Variants of a helical minibinder against a DUF4258 protein

The target is a bacterial DUF4258 domain-containing protein.

Target sequence: MTDQTMDYILTQHARDVLAKRQIEIHWMEQVLTAPEVIEPDPVDPNLEHRLARVPQFGDRVLRAIISSKRKPPLVVTVLFDRRRTIP

Starting binder sequence: SIVKLFRQKVKDADQIFKNVLKSGHTPQEKYYMFLSIDDEMLSILEQLAEEIKKTGIKELKKLKKKLKKIHKKQMKVIRKYKKILKKLKAQ

Every structure and binding outcome here is a computed prediction, with no experimental measurement behind it.

Step 1. E46Y, in helix 2 of the binder, has a negative predicted effect. The glutamate forms a salt bridge with R82 in a target loop, whereas the tyrosine finds no lasting partner, so the lost charge pair is the likely cost. The starting sequence remains the working design, on which the next change is made.

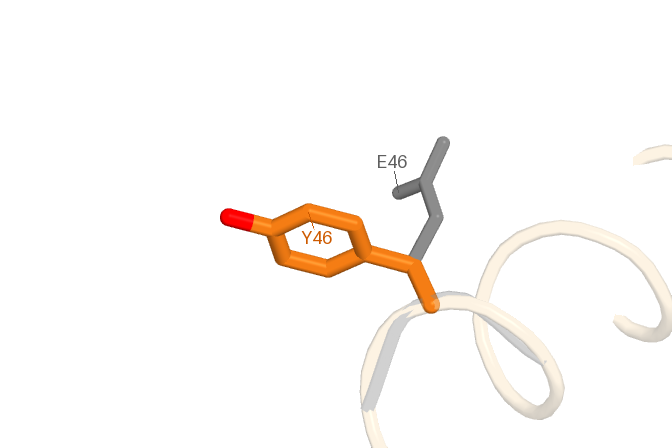
E46Y, with the old binder laid onto the new pose, the old side chain gray and the new one orange; target residues, blue in close-ups, are too distant to be drawn here. Each close-up shows one of several predicted models, with close polar atoms joined by dashes; some don't hold up in repeat predictions, and the text doesn't count them.

Step 2. With Q28V in helix 2, predicted affinity rises. The glutamine rests against target D44; the valine meets both D44 and V43 in that loop, and binder L88 now reaches V43 too. A compact nonpolar side chain plausibly suits the target valine better than an amide does. Q28V joins the working design.

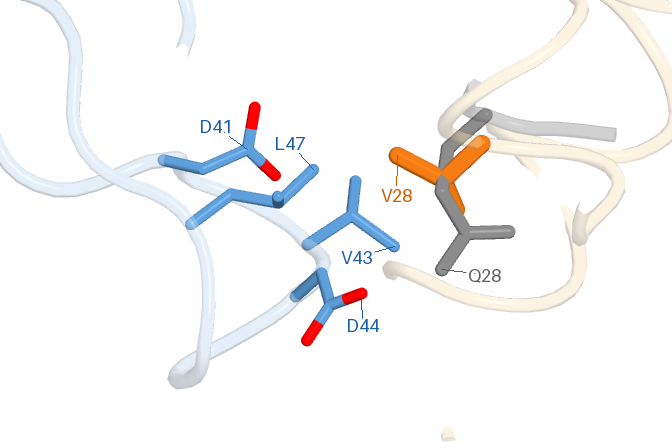
Q28V beside target D41, V43, D44 and L47.

Step 3. S36F, in helix 2, is predicted to impair binding severely. The serine hydrogen-bonds to the backbone of target strand residue V78. Phenylalanine has no hydroxyl for that bond and lies against target H13 and V17 instead, while binder I16 loses target D16. The new nonpolar contacts apparently cannot compensate, and S36 stays.

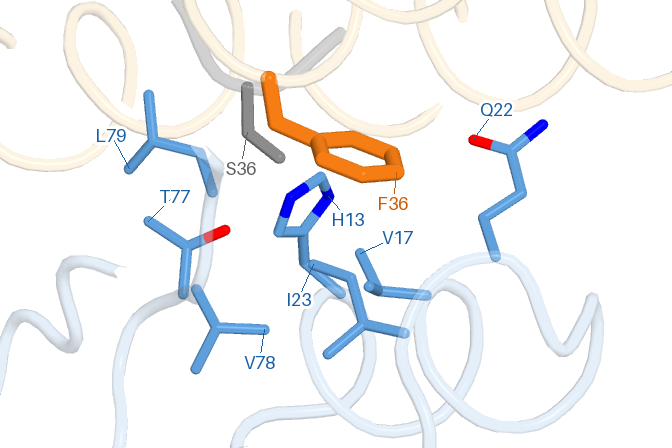
S36F among target H13, V17, T77, V78 and their neighbours.

Step 4. D12E, in helix 1, leaves predicted affinity about level. The aspartate touches target K20, but the longer glutamate holds no consistent contact; elsewhere, binder K89 picks up target P42. Either the K20 contact matters little or the gain offsets it. The change is not kept.

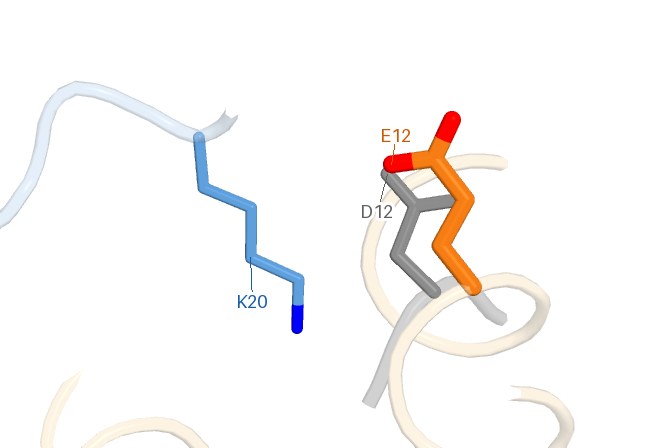
D12E next to target K20.

Step 5. The predicted effect of L42P, in helix 2, is roughly neutral. The leucine only grazes target R82, so little is given up when proline leaves it. Other contacts trade off: binder Y32 and M33 gain hydrogen bonds to target H49 and H13, for example, while binder S36 loses its bond to V78. Proline generally strains helices, though no net penalty shows here. L42 is retained.

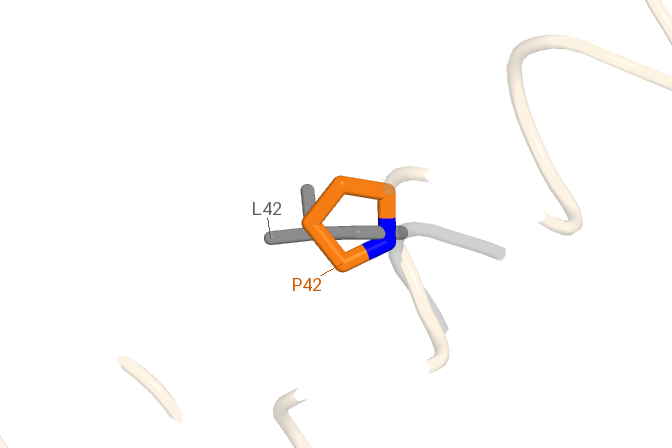
L42P, with the old binder laid onto the new pose and no target residue near enough to draw.

Step 6. V20Y, in helix 1, makes the design far less likely to bind, by the model. Both side chains sit against target H13, and tyrosine adds a hydrogen bond to it. However, binder I16, H25 and E29 lose their contacts with target D16, T11 and V76, suggesting that the large ring props the surfaces apart. The change is dropped.

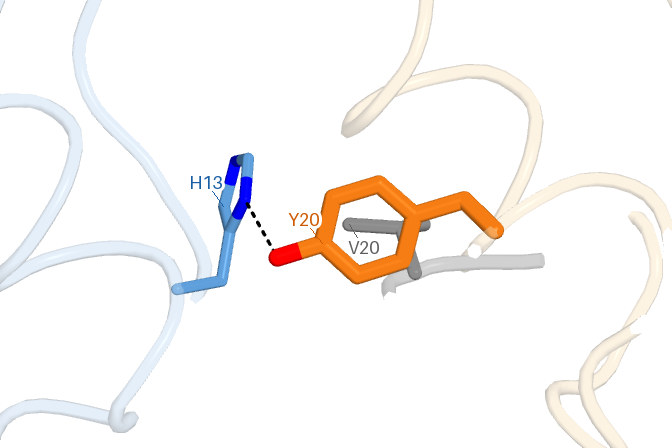
V20Y beside target H13.

Step 7. Predicted affinity falls sharply with Y32E in helix 2. The tyrosine hydrogen-bonds to target D41 and nestles among D41, L47, H49 and I65; with glutamate, the binder cannot be placed reliably. Removing the ring and bringing a negative charge near target D41 could both contribute. Y32 stays.

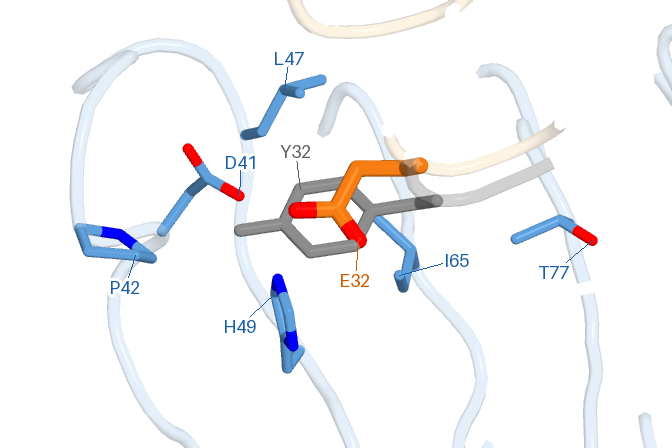
Y32E with target D41, L47, H49, I65 and nearby residues.

Step 8. I37T, in helix 2, makes little predicted difference. Isoleucine leans on target H13, whereas the smaller threonine just brushes H13 and V17. Binder M33 and S36 gain hydrogen bonds to H13, perhaps balancing losses that include the S36 bond to target V78. The working design keeps I37.

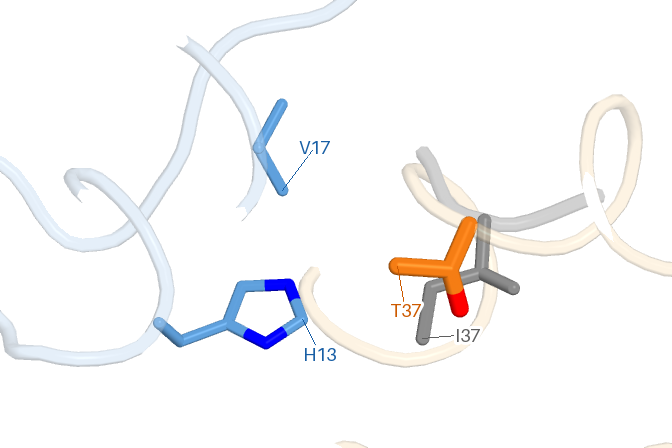
I37T near target H13 and V17.

Step 9. D39S+E40D, both in helix 2, leaves predicted binding essentially unchanged. Binder D39 has salt bridges to target R21 and R82, while serine only skims F80 and R82. Position 40 moves from touching target R21 to hydrogen-bonding with Q22. One change may offset the other, but their effects cannot be separated, and neither is kept.

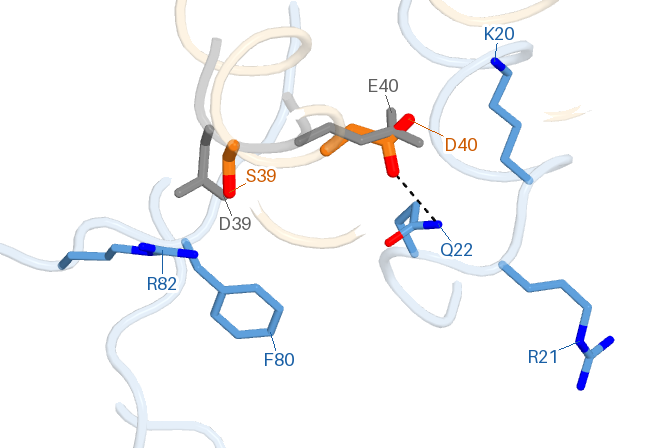
D39S+E40D with target K20, R21, Q22, F80 and R82.

Step 10. For V28W, the predicted effect is strongly negative. Tryptophan keeps the valine's contacts with target V43 and D44, reaches L47 and hydrogen-bonds to D41, while binder I16 loses target D16. The richer local contacts do not explain the result; the bulky ring may disturb the overall fit. V28 stays.

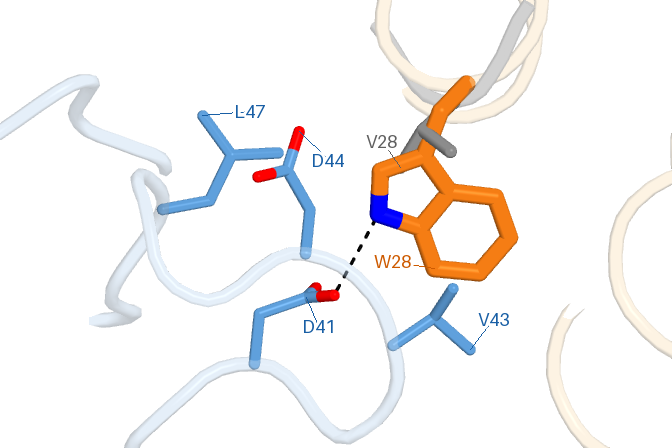
V28W beside target D41, V43, D44 and L47.

Step 11. M33H, in helix 2, is predicted to impair binding greatly. Methionine spans target T11, H13 and V76, and the histidine variant yields no trustworthy arrangement of the complex. A polar ring probably cannot stand in for a flexible nonpolar chain here. M33 is retained.

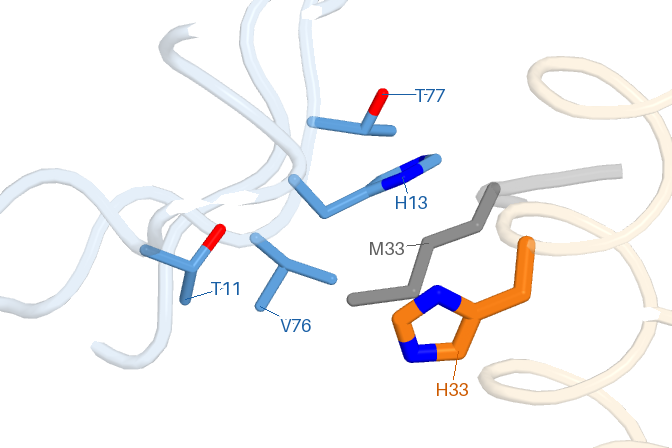
M33H among target T11, H13, V76 and T77.

Step 12. With M33W, predicted affinity falls steeply. Again the binder has no dependable placement once the methionine contacts with target T11, H13 and V76 are removed. Tryptophan is largely nonpolar, so the site seems to select for size and shape as well as hydrophobicity. The change is set aside.

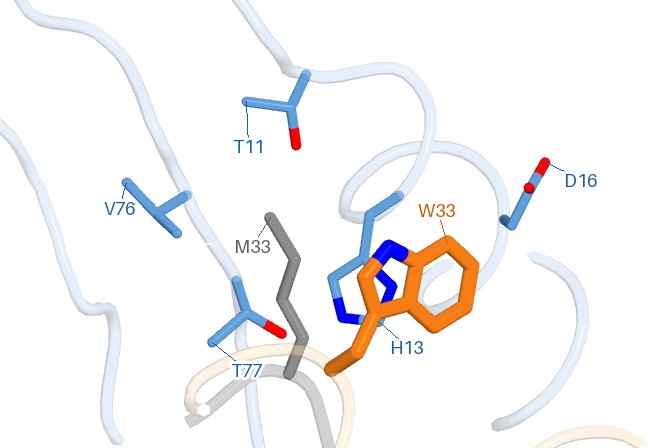
M33W among target T11, H13, D16, V76 and T77.

Step 13. I16D+M33D, in helices 1 and 2, gives a design much less likely to bind, by the model. Binder I16 lies against target D16 and K20, but its replacement holds neither. Binder D33 trades the methionine's packing for a hydrogen bond to target H13 and a salt bridge with R21. The binder shifts, and its V20, H25 and V28 lose contacts. The new polar bonds appear to be a poor exchange for nonpolar packing, though neither change can be blamed alone. Both are discarded.

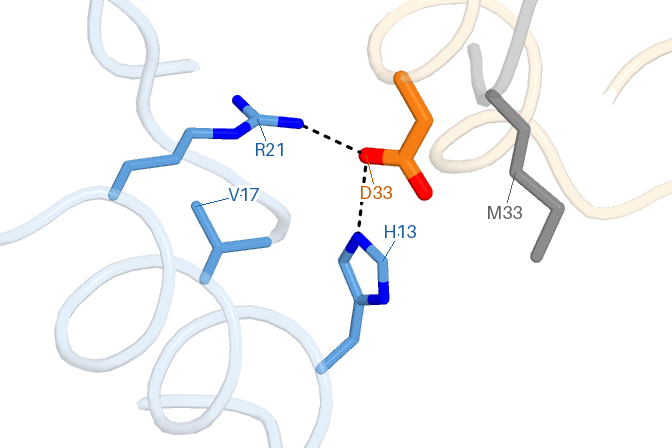
M33D with target H13, V17 and R21, the old binder laid onto the new pose.

Step 14. V20T+K89A, in helices 1 and 3, is predicted to improve binding. Threonine replaces the valine's packing against target H13 with a hydrogen bond, and alanine retains only a trace of the lysine's contact with target V43. Unlike tyrosine, threonine offers its hydroxyl without extra bulk, which may help, but the gain belongs to the pair. Both enter the working design.

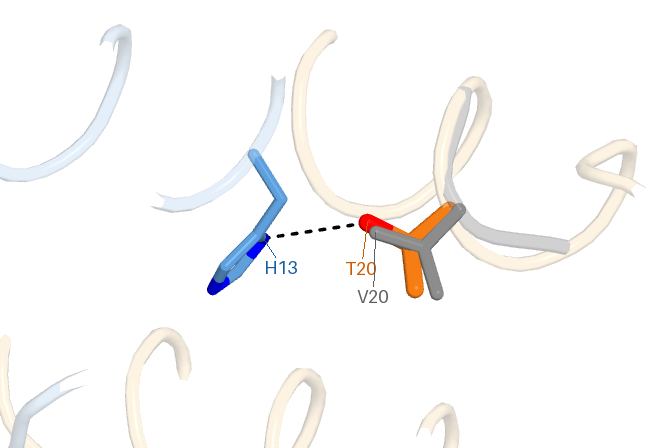
V20T beside target H13.

Step 15. M33D+E40Q has a large negative predicted effect. Beforehand, binder M33 engages target T11, H13 and V76, while E40 scarcely reaches target Q22; afterwards, the binder's position is uncertain. The earlier single changes at position 33 make the lost methionine the likelier cause, although E40Q is not tested alone. Neither is carried forward.

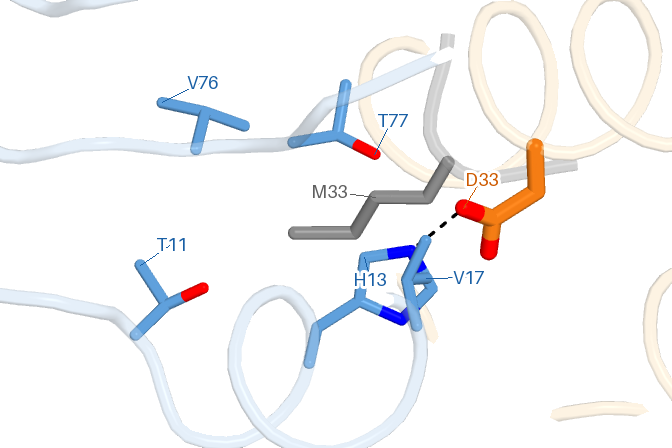
M33D among target T11, H13, V17, V76 and T77.

Step 16. Predicted affinity holds about steady with D39N. The aspartate makes a salt bridge and a backbone hydrogen bond with target R82; the neutral asparagine bonds to the backbone of target F80 instead, and binder E29 gains target L47. The charge at position 39 therefore looks dispensable, but D39 remains.

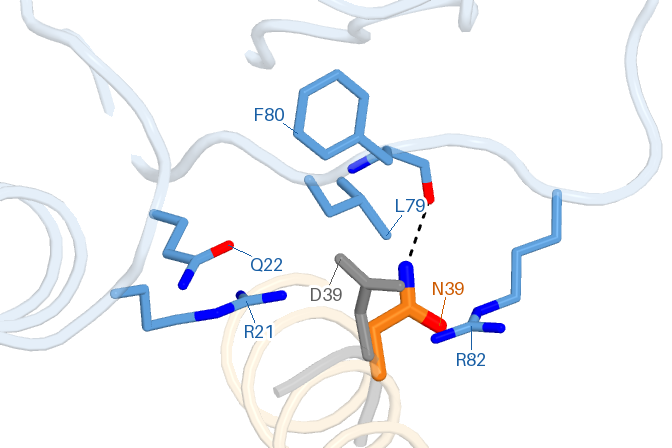
D39N with target R21, Q22, L79, F80 and R82.

Step 17. Under S36E, predicted affinity falls a long way. Serine hydrogen-bonds to target T77 and the V78 backbone, whereas glutamate bonds to target H13. The binder moves, losing the T20 bond to H13 and links from its D39 and E46 to target R82. Together with S36F, this suggests that the strand needs a small hydrogen-bonding partner. S36 stays.

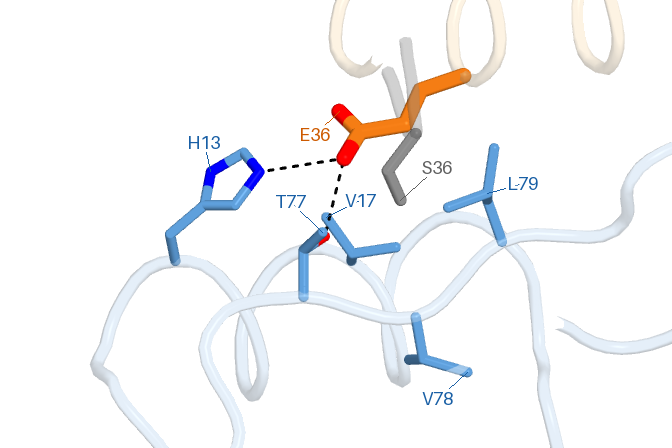
S36E among target H13, V17, T77, V78 and L79.

Step 18. The predicted effect of E40L is positive. Glutamate makes only glancing contact with target Q22, while leucine settles against K20 and R21 on the target helix. Binder D39 and S43 also gain contact with R21, and the M33 backbone bonds to target H13. Lysine and arginine carry their charges on long hydrocarbon stems, which probably give leucine a suitable surface. E40L joins the working design.

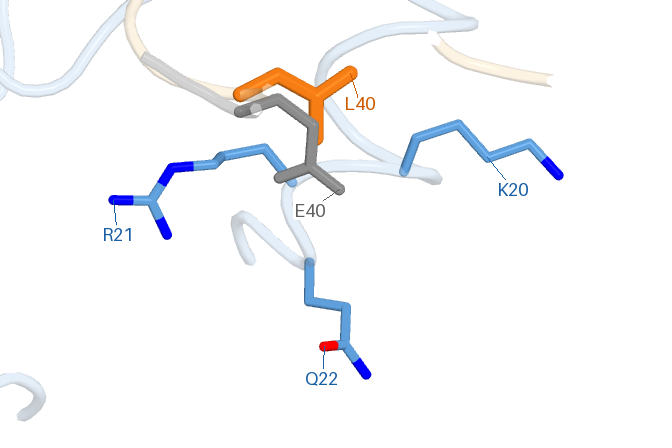
E40L beside target K20, R21 and Q22.

Step 19. L40F is about as likely to bind as the working design, by the model. Phenylalanine covers the same target residues as leucine, K20 and R21. Binder K9 gains a hydrogen bond to target Q22, while the contacts just gained by binder M33 and D39 lapse. The site seems to accept either nonpolar shape, and L40 is retained.

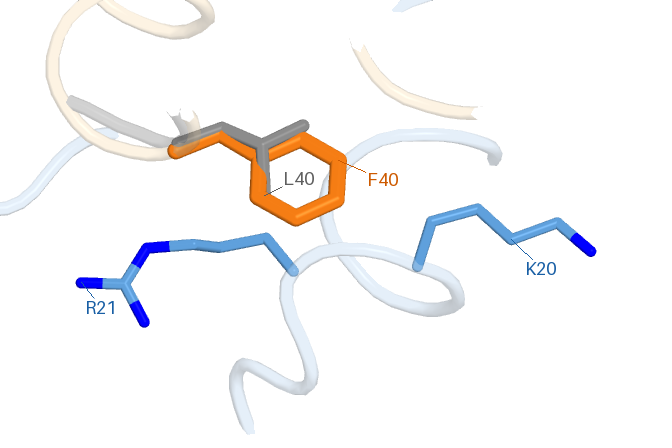
L40F beside target K20 and R21.

The best design overall is the one from step 18, carrying V20T+Q28V+E40L+K89A. Its predicted binding is far better than that of the start, and its interface is modelled with confidence.

Final binder sequence: SIVKLFRQKVKDADQIFKNTLKSGHTPVEKYYMFLSIDDLMLSILEQLAEEIKKTGIKELKKLKKKLKKIHKKQMKVIRKYKKILKKLAAQ

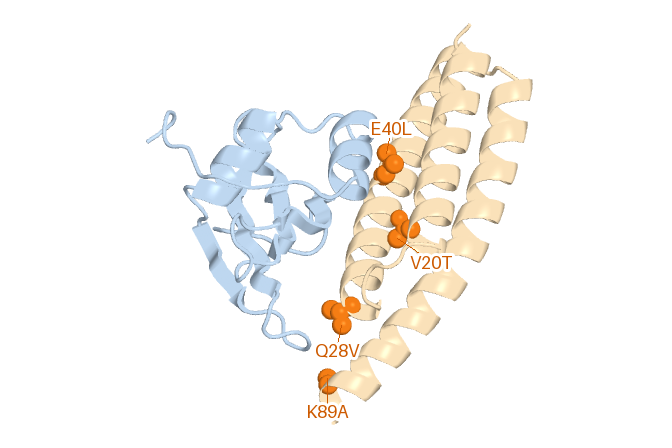
The whole final complex, with the target pale blue, the binder pale orange and side chains that differ from the start as orange spheres.

The predictions favor an interface built on three residues of binder helix 2. Y32 sets an aromatic ring against target L47, H49 and I65 and hydrogen-bonds to D41. Binder M33 fits a flexible nonpolar chain among target T11, H13 and V76, and binder S36 offers a small hydroxyl side chain to target T77 and V78. Every replacement tried at these positions, whether a ring or an acid, is predicted to impair binding severely.

Around them, the predictions favor a compact nonpolar residue at binder position 28 for target V43, leucine or phenylalanine at 40 for target K20 and R21, and glutamate at 46 for target R82. Threonine at 20 and alanine at 89 are favored as a pair, while binder positions 12, 37, 39 and 42 tolerate the changes tried. Large aromatics at 20 and 28 are best avoided: each adds a hydrogen bond, yet costs contact elsewhere and sharply lowers predicted affinity.